# Mutating a minibinder against an Ambispora gerdemannii protein

Our target was 1567_t:CDS:1, a protein from Ambispora gerdemannii, and the sequence used may be just one domain of it. The site combined an exposed strand edge with a nearby helix and a second strand running into a cysteine-rich loop.

The target sequence: MSSHEVTASGNICCRCKEISSSLYIDCIVTHSFMVVGMRFRGDHKFKKSDTITLELEPSNTYDKNAIKVMIDGIHKAYVTKNENVSIGDLMKKYSNYRITAHEKKNYNQSASLNLEYPWIVCERCCDTLQASRDYDYTY

The starting binder, 94 residues long: MSESEREARLTLKVEVEGPNGSPFEIEFSPTSDNPNLVLRAAMRIMASKSKDPKEIKKDLREAAEKAKSPEELVEALRKIAEKYFKKSEVTFTN

Modelled complex:
Amino acid sequence: MSSHEVTASGNICCRCKEISSSLYIDCIVTHSFMVVGMRFRGDHKFKKSDTITLELEPSNTYDKNAIKVMIDGIHKAYVTKNENVSIGDLMKKYSNYRITAHEKKNYNQSASLNLEYPWIVCERCCDTLQASRDYDYTY
Amino acid sequence: MSESEREARLTLKVEVEGPNGSPFEIEFSPTSDNPNLVLRAAMRIMASKSKDPKEIKKDLREAAEKAKSPEELVEALRKIAEKYFKKSEVTFTN
């Protein structure tokens, strides 16, 4: 695209060169995952207003793929062992992810949280683009 | 009410294979102020994520041709998702 060219549909994905035929469609991708260990760390109940971050813990002697769930710098839970590799890979691939919670997703000894990131779908072709640099999500 | 015109949304929740071969639940939520674009994006996502892309595309095309309303298309998409994915949930807000 030249420096002063303005298109009706904005930036177009790799194969859609015609402005009138190419459409951006915003998509939110959400990965739900389970967290555990709150009972040992203040028995936190997650809520929508929590500001939740994930922190890799490669120094963990029991699991070098461990991921800490943090609120205001305080360790509240761990991502389950079954999911920490997958979630870790998403954390590395999508730097603009968010973690969200819902009050109804707290269970007896676990909770379900969401990792969310934006994704852009081109209506005309199979390839999709996230707003930054991501491509069609195969996992 | 003030946000309704900006938020046609389809939520497609499916089970996909994770990096370990383990099942991994993922949800796609295309949104647009144009509900037809949301529905077409959902159909493209379903086709791209199916193990049977040629077969699902035939069913999707037929559903698009037969549906007389967005609601009718959503119901058809729900049935197609049940056919091609182990676990699925489709919801539509317009």

Every structure and outcome here was computed rather than measured, so real binding may differ.

At the start, the binder's second strand paired with the target's strand edge through backbone hydrogen bonds, while its first helix lay against the target's Ile25, Trp119, Val121 and Glu123. Each step mutated the best binder so far, which we'll call the parent.

## Step 1: Pro19Ile and Leu37Ile

With Pro19Ile and Leu37Ile, predicted affinity fell sharply. Pro19, in the binder's first strand, had rested against the target's Ser86 and Tyr139, and Leu37, in the first helix, against the target's Leu23 and Ile25. The variant could not be placed reliably. Isoleucine branches close to the backbone and may have fitted poorly, but we cannot say at which position.

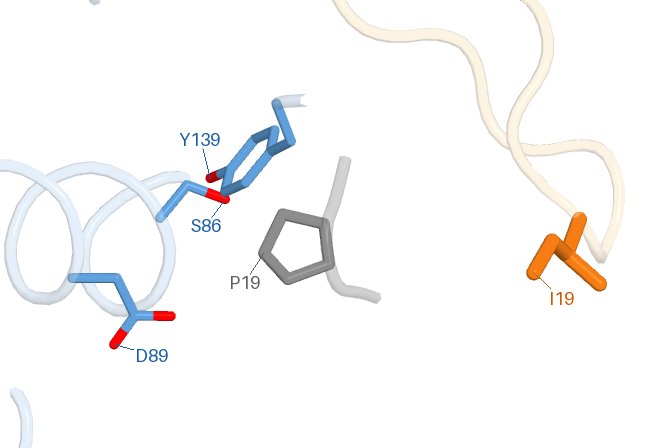
Pro19Ile laid onto the parent's pose, with the old side chain gray, the new one orange, and the target's Ser86, Asp89 and Tyr139 blue. Dashes in these pictures mark polar contacts in a single prediction; the text follows the consensus of the predictions, so the two can differ.

## Step 2: Ser29Gln and Arg44Lys

Ser29Gln with Arg44Lys made predicted binding stronger. Binder position 29 kept its backbone hydrogen bond to the target's Ile28. In the helix, Arg44 had touched the target's Glu123 and Cys126 and bonded to the Glu123 backbone, whereas lysine only grazed Cys125, Cys126 and Thr128. The binder's Arg40 also lost its packing against Glu123, so the contacts did not explain the gain. Both mutations were carried forward.

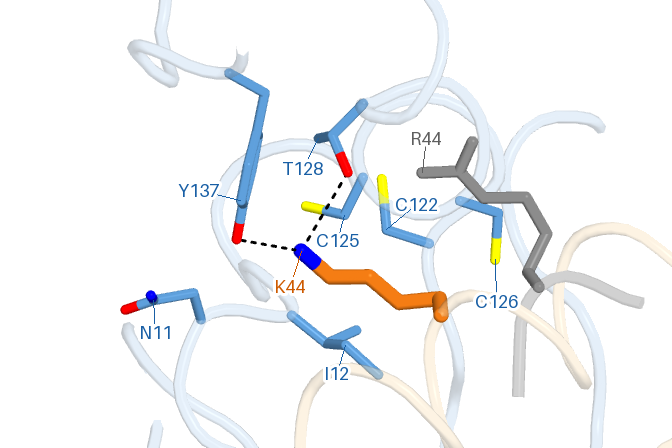
Arg44Lys near the target's Cys122, Cys125, Cys126 and Thr128.

## Step 3: Phe28Leu and Arg40Phe

Phe28Leu and Arg40Phe were predicted to destabilize the complex greatly. Phe28 had reached from the pairing strand into a hydrophobic patch formed by the target's Cys27, Val29 and Trp119, while Arg40 had only brushed the target's Glu123. No dependable pose emerged. Losing the ring at position 28 was a plausible cause, though the helix also lost a positive charge beside an acidic residue.

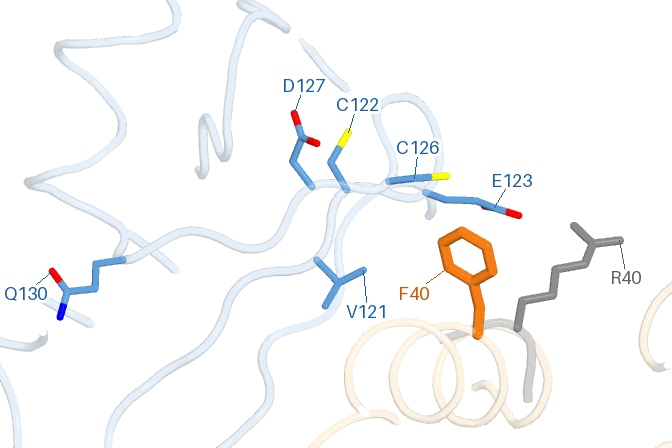
Arg40Phe near the target's Val121, Glu123, Cys126 and Asp127.

## Step 4: Phe28Val

Phe28Val alone gave a much lower predicted affinity. Where phenylalanine had met the target's Cys27, Val29 and Trp119, valine left the binder without a clear docking position. Valine is hydrophobic too, so this patch probably needed the reach and flat face of the ring.

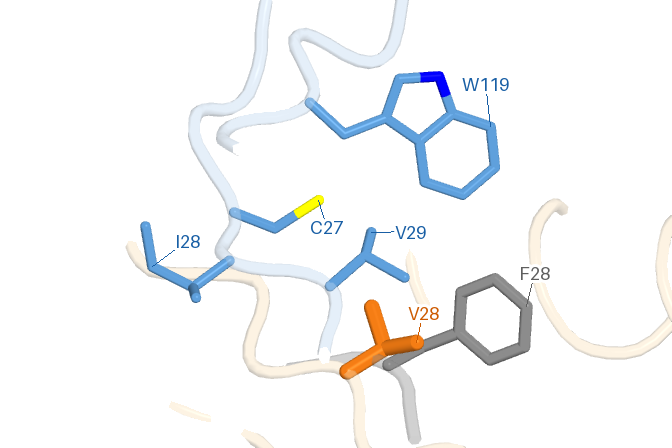
Phe28Val beside the target's Cys27, Ile28, Val29 and Trp119.

## Step 5: Pro19Arg and Ile45Val

Predicted binding was far weaker with Pro19Arg and Ile45Val. In the parent, Pro19 touched the target's Val85 and Ser86, and Ile45, in the first helix, covered the target's Trp119 and Val121. The variant's placement was uncertain. Valine is one carbon smaller and may have loosened that hydrophobic packing, but neither mutation was tested alone.

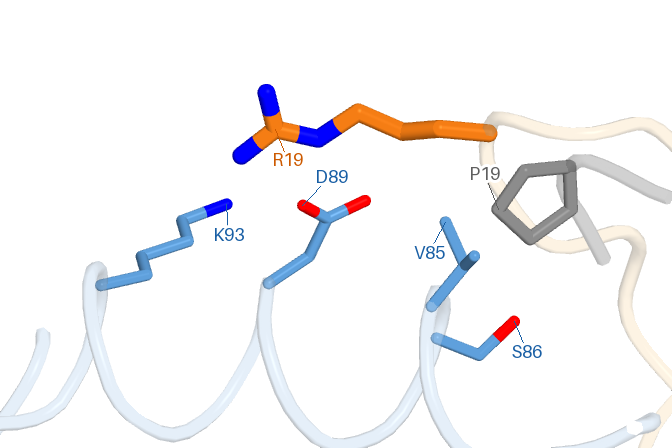
Pro19Arg near the target's Val85, Ser86, Asp89 and Lys93.

## Step 6: Phe24Tyr and Leu37Ile

Next came Phe24Tyr with Leu37Ile, and predicted affinity fell steeply. Phe24, in the second strand, had nestled among the target's His31, Ser86, Ile87 and Leu90; tyrosine kept only His31. Position 37 traded the target's Glu123 for Ile25, the binder shifted, and its Pro19 left the target's Val85. The added hydroxyl may have suited that partly hydrophobic spot poorly, although Leu37Ile had now featured in two large losses.

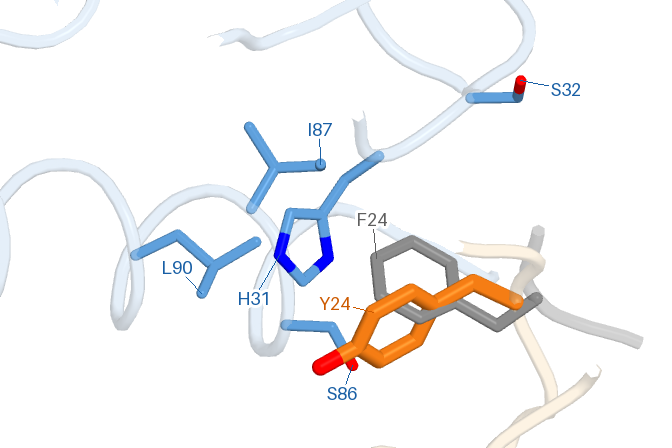
Phe24Tyr among the target's His31, Ser86, Ile87 and Leu90.

## Step 7: Lys49Pro

Lys49Pro was predicted to destabilize the complex severely. Lys49 had lain against the target's Trp119, and with proline there was no convincing pose. Proline lacks both lysine's long chain and the backbone hydrogen that a helix uses, so it may have cost the contact and distorted the binder's first helix.

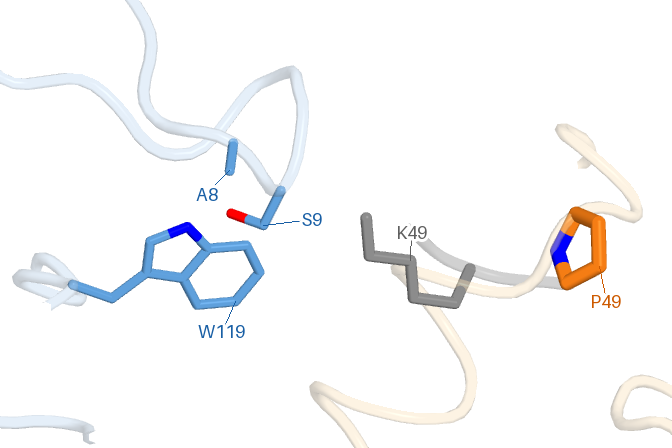
Lys49Pro laid onto the parent's pose, near the target's Ala8, Ser9 and Trp119.

## Step 8: Gly18Asn and Ala41Ile

Gly18Asn and Ala41Ile left predicted affinity about the same. Asparagine hydrogen-bonded to the target's Ser86, which glycine had hardly reached. Isoleucine kept alanine's contacts with the target's Ile25 and Val121 and added Glu123. As the binder moved, its Glu25 formed a backbone bond with the target's Ser32 and its own Ser32 met the target's Ile25, but its Pro19 lost the target's Val85 and Ser86. Gains and losses may have cancelled, and the parent stayed.

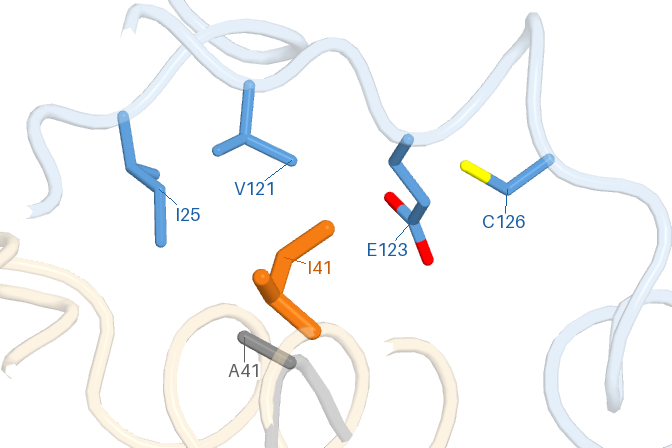
Ala41Ile beside the target's Ile25, Val121, Glu123 and Cys126.

## Step 9: Ile26Leu and Leu60Ser

With Ile26Leu and Leu60Ser, predicted binding was weaker. Position 26, on the pairing strand, still touched the target's His31, and position 60, in the second helix, had no lasting target contact in either form. The binder shifted: its Lys44 gained a bond to the backbone of the target's Glu123, but its Phe24 lost the target's Ser86 and Leu90. That lost packing may have outweighed the new bond.

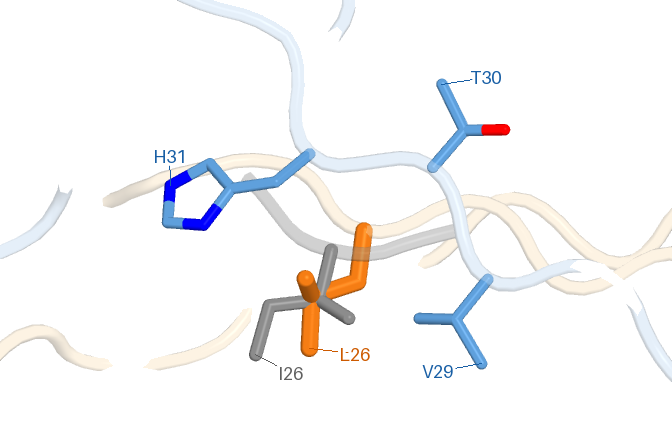
Ile26Leu beside the target's Val29, Thr30 and His31.

## Step 10: Glu27Asp

Predicted affinity was far lower after Glu27Asp. Glu27 had made a backbone hydrogen bond with the target's Thr30, and the variant could not be docked with confidence. The charge was unchanged, but aspartate generally suits strands less well, so it may have unsettled the pairing.

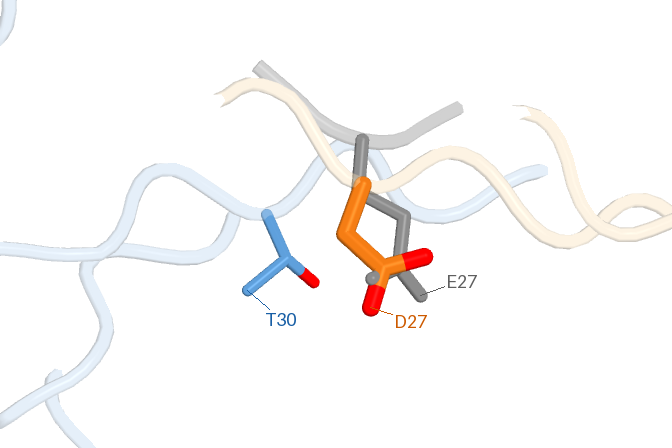
Glu27Asp beside the target's Thr30.

## Step 11: Ile26Met

Ile26Met lowered predicted affinity. Methionine leaned on the target's His31 just as isoleucine had, so the contacts offered no explanation. One possibility is that isoleucine, with its branch next to the backbone, held the strand better than flexible methionine.

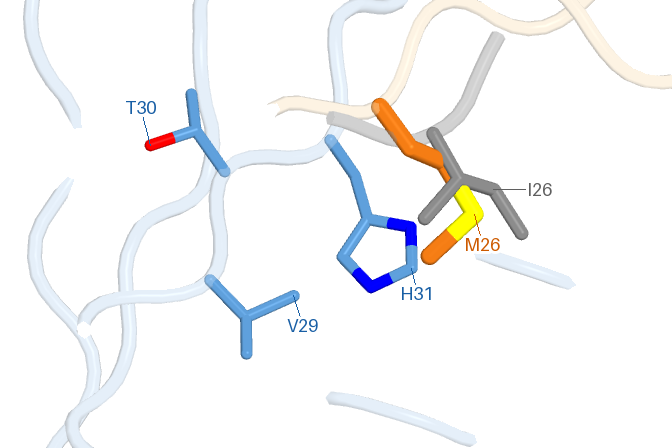
Ile26Met beside the target's Val29, Thr30 and His31.

## Step 12: Ile26Leu

Ile26Leu, this time alone, made predicted binding weaker. The contact with the target's His31 survived, and in the shifted pose the binder's Glu25 paired with the target's Ser32. However, Pro19 and Phe24 came away from the target's Val85 and Leu90, respectively. Simply moving a branch point was therefore enough for a loss, without Leu60Ser.

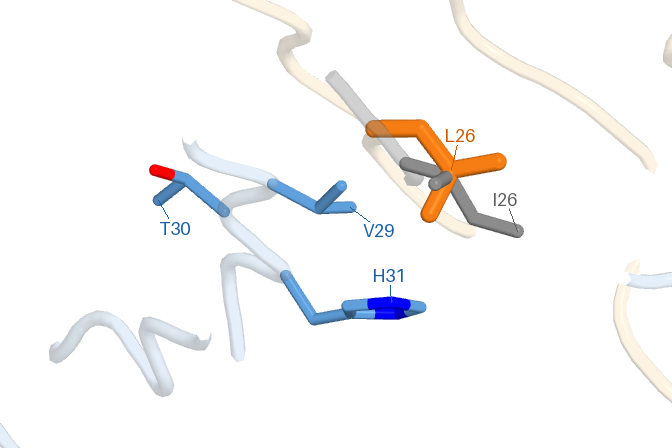
Ile26Leu with the target's Val29, Thr30 and His31.

## Step 13: Ser48Gln

For Ser48Gln, predicted affinity fell a long way. Ser48, in the first helix, had made no consistent contact with the target, yet the variant had no trustworthy pose. No lost contact at this position accounted for that; perhaps the larger glutamine lacked room.

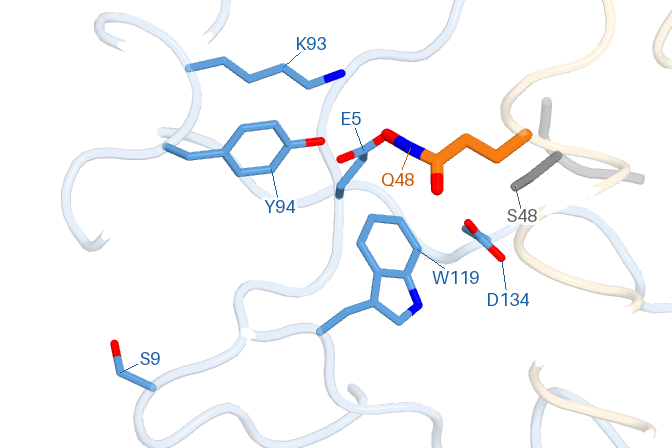
Ser48Gln near the target's Ser9, Lys93, Tyr94 and Trp119.

## Step 14: Lys49Tyr and Arg61Lys

Predicted binding was essentially unchanged by Lys49Tyr and Arg61Lys. Position 49 exchanged the target's Trp119 for Arg133, while position 61, in the second helix, stayed without a regular partner on the target. The pose moved, and the binder's Ile45 also lost Trp119. Tyrosine's new contact may have compensated, but neither mutation was kept.

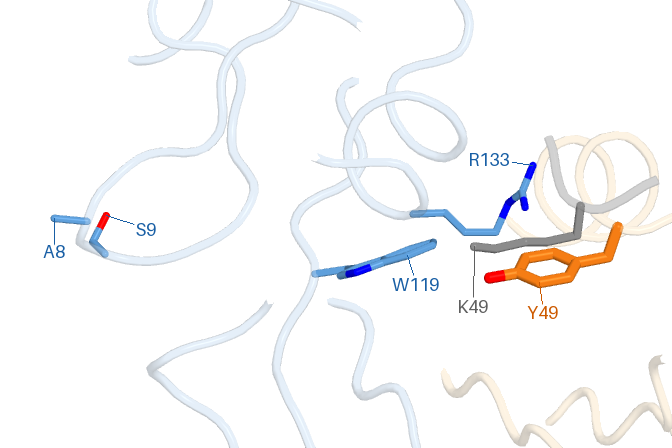
Lys49Tyr near the target's Ala8, Ser9, Trp119 and Arg133.

## Step 15: Ile26Glu and Ile45Met

Together, Ile26Glu and Ile45Met were predicted to destabilize the complex greatly. Ile26 had rested on the target's His31, and Ile45 on the target's Trp119 and Val121; the variant had no reliable placement. Two compact, branched side chains had become flexible ones, one of them charged, and either change could have been responsible.

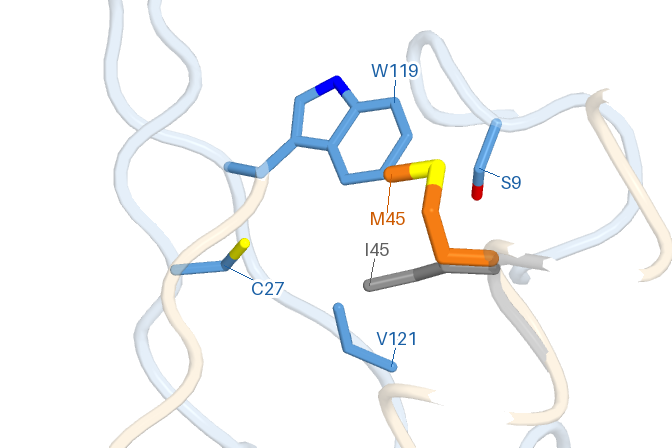
Ile45Met laid onto the parent's pose, near the target's Cys27, Trp119 and Val121.

## Step 16: Phe28Ile and Arg40His

Phe28Ile with Arg40His gave much weaker predicted binding. No credible pose remained to show what replaced Phe28's packing against the target's Cys27, Val29 and Trp119, or Arg40's glancing contact with Glu123. Histidine may have contributed, but every aliphatic replacement tried for Phe28 had now accompanied a large loss.

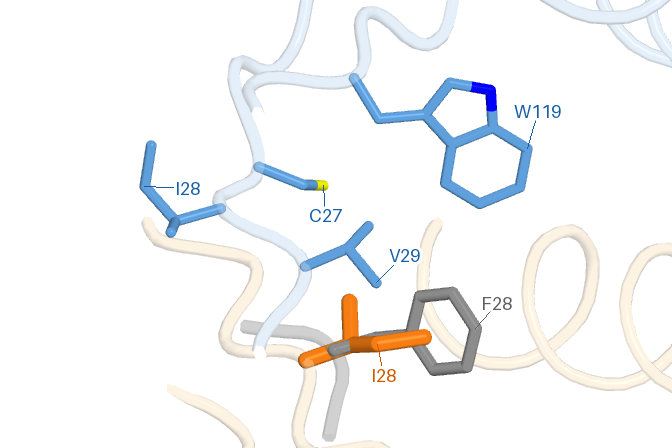
Phe28Ile beside the target's Cys27, Ile28, Val29 and Trp119.

## Step 17: Ile26Leu and Gln29Leu

Predicted affinity fell sharply with Ile26Leu and Gln29Leu. Position 26 still met the target's His31, and position 29 kept its backbone bond to the target's Ile28, but the binder shifted and its Phe24 lost the target's Leu90. The fall exceeded that for Ile26Leu alone, suggesting that Gln29Leu added a cost which its contacts did not reveal.

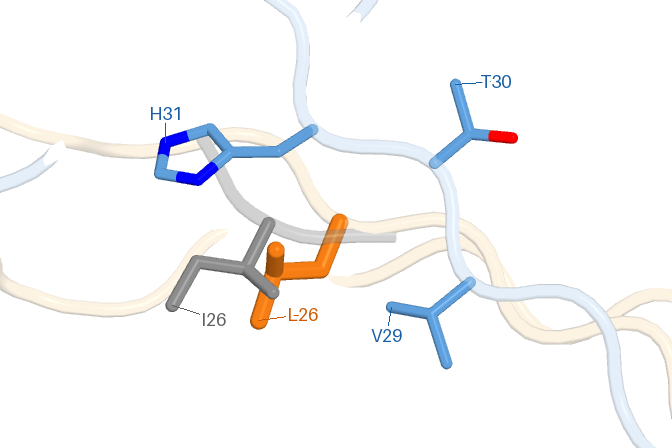
Ile26Leu next to the target's Val29, Thr30 and His31.

## Step 18: Ser22Thr

Ser22Thr was predicted to stabilize the complex. Serine and threonine both only skimmed the target's Asn82, although elsewhere the binder's Arg40 regained its packing against the target's Glu123. Threonine favors strands and may have steadied the binder's second strand. The mutation joined Ser29Gln and Arg44Lys in the new parent.

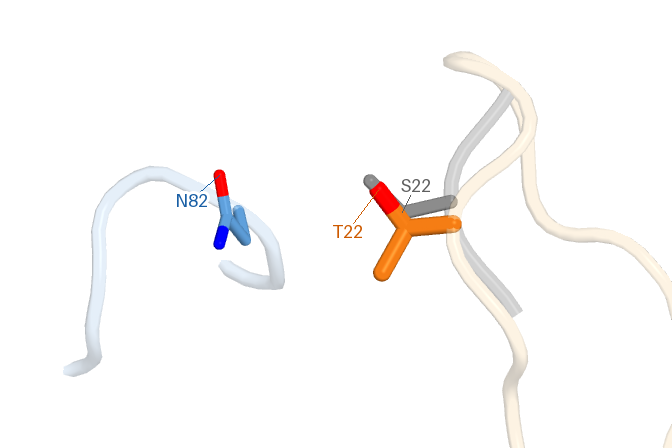
Ser22Thr beside the target's Asn82.

## Step 19: Pro19Arg and Phe24Met

With Pro19Arg and Phe24Met, predicted affinity rose, and both were kept. Where proline had simply touched the target's Ser86, arginine made a backbone hydrogen bond to it, lay against Val85 and Asp89, and formed a salt bridge with Asp89. Methionine kept Ser86 but gave up phenylalanine's contacts with the target's His31, Ile87 and Leu90. The binder's Thr22 and Glu25 also gained hydrogen bonds to the target's backbone, at Asn82 and Ser32 respectively.

The salt bridge was an appealing explanation, but neither mutation was isolated. Recall that Pro19Arg had accompanied a large loss in step 5, alongside Ile45Val and in an earlier parent.

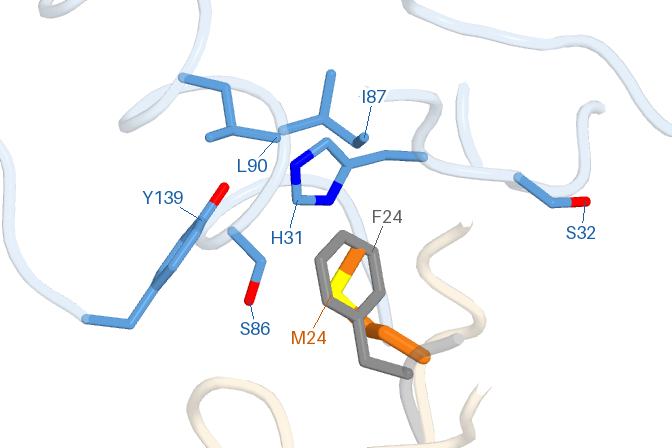
Phe24Met among the target's His31, Ser32, Ser86, Ile87 and Leu90.

## The resulting design

The best design came from step 19 and carried Pro19Arg, Ser22Thr, Phe24Met, Ser29Gln and Arg44Lys. Its predicted binding was far stronger than the starting binder's, and its interface was modelled with confidence.

The final sequence: MSESEREARLTLKVEVEGRNGTPMEIEFQPTSDNPNLVLRAAMKIMASKSKDPKEIKKDLREAAEKAKSPEELVEALRKIAEKYFKKSEVTFTN

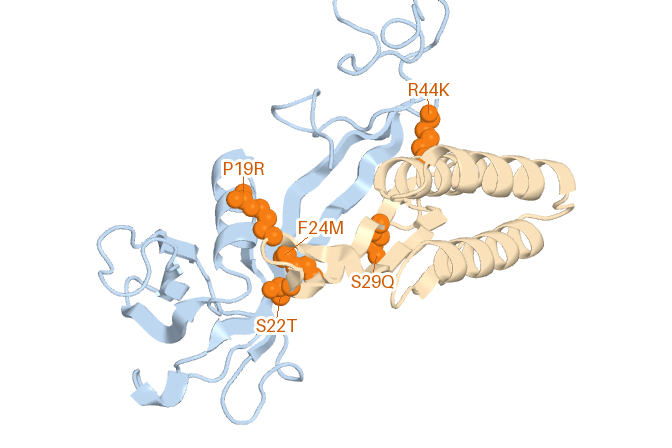
The whole final complex, with the target pale blue, the binder pale orange, and side chains that differ from the start as orange spheres.

## What this target wanted from a binder

So what did the predictions favor? At the center was a binder strand whose positions 25, 27, 29 and 31 paired, backbone to backbone, with the target's Ser32, Thr30, Ile28 and Asp26. Along it, single mutations supported an aromatic Phe28 against the target's Cys27, Val29 and Trp119, a branched Ile26 against the target's His31, and glutamate over aspartate at binder position 27.

Beside that strand, the favored helix laid hydrophobic Leu37, Ala41 and Ile45 over the target's Ile25 and Val121, with Lys49 on the target's Trp119. Its positively charged Arg40 and Lys44 met the target's Glu123. Toward the target's helix, the predictions favored threonine at binder position 22 and, as a pair, Met24 with an Arg19 that reached the target's Asp89.

They argued against replacing the binder's Phe28 with an aliphatic residue, reshaping Ile26, enlarging Ser48 to glutamine, or putting proline at 49. Changes at binder positions 37 and 45 also fared poorly, though they were only tried in combination. On this target, even substitutions that looked conservative could lower predicted affinity, and a new contact did not guarantee a gain.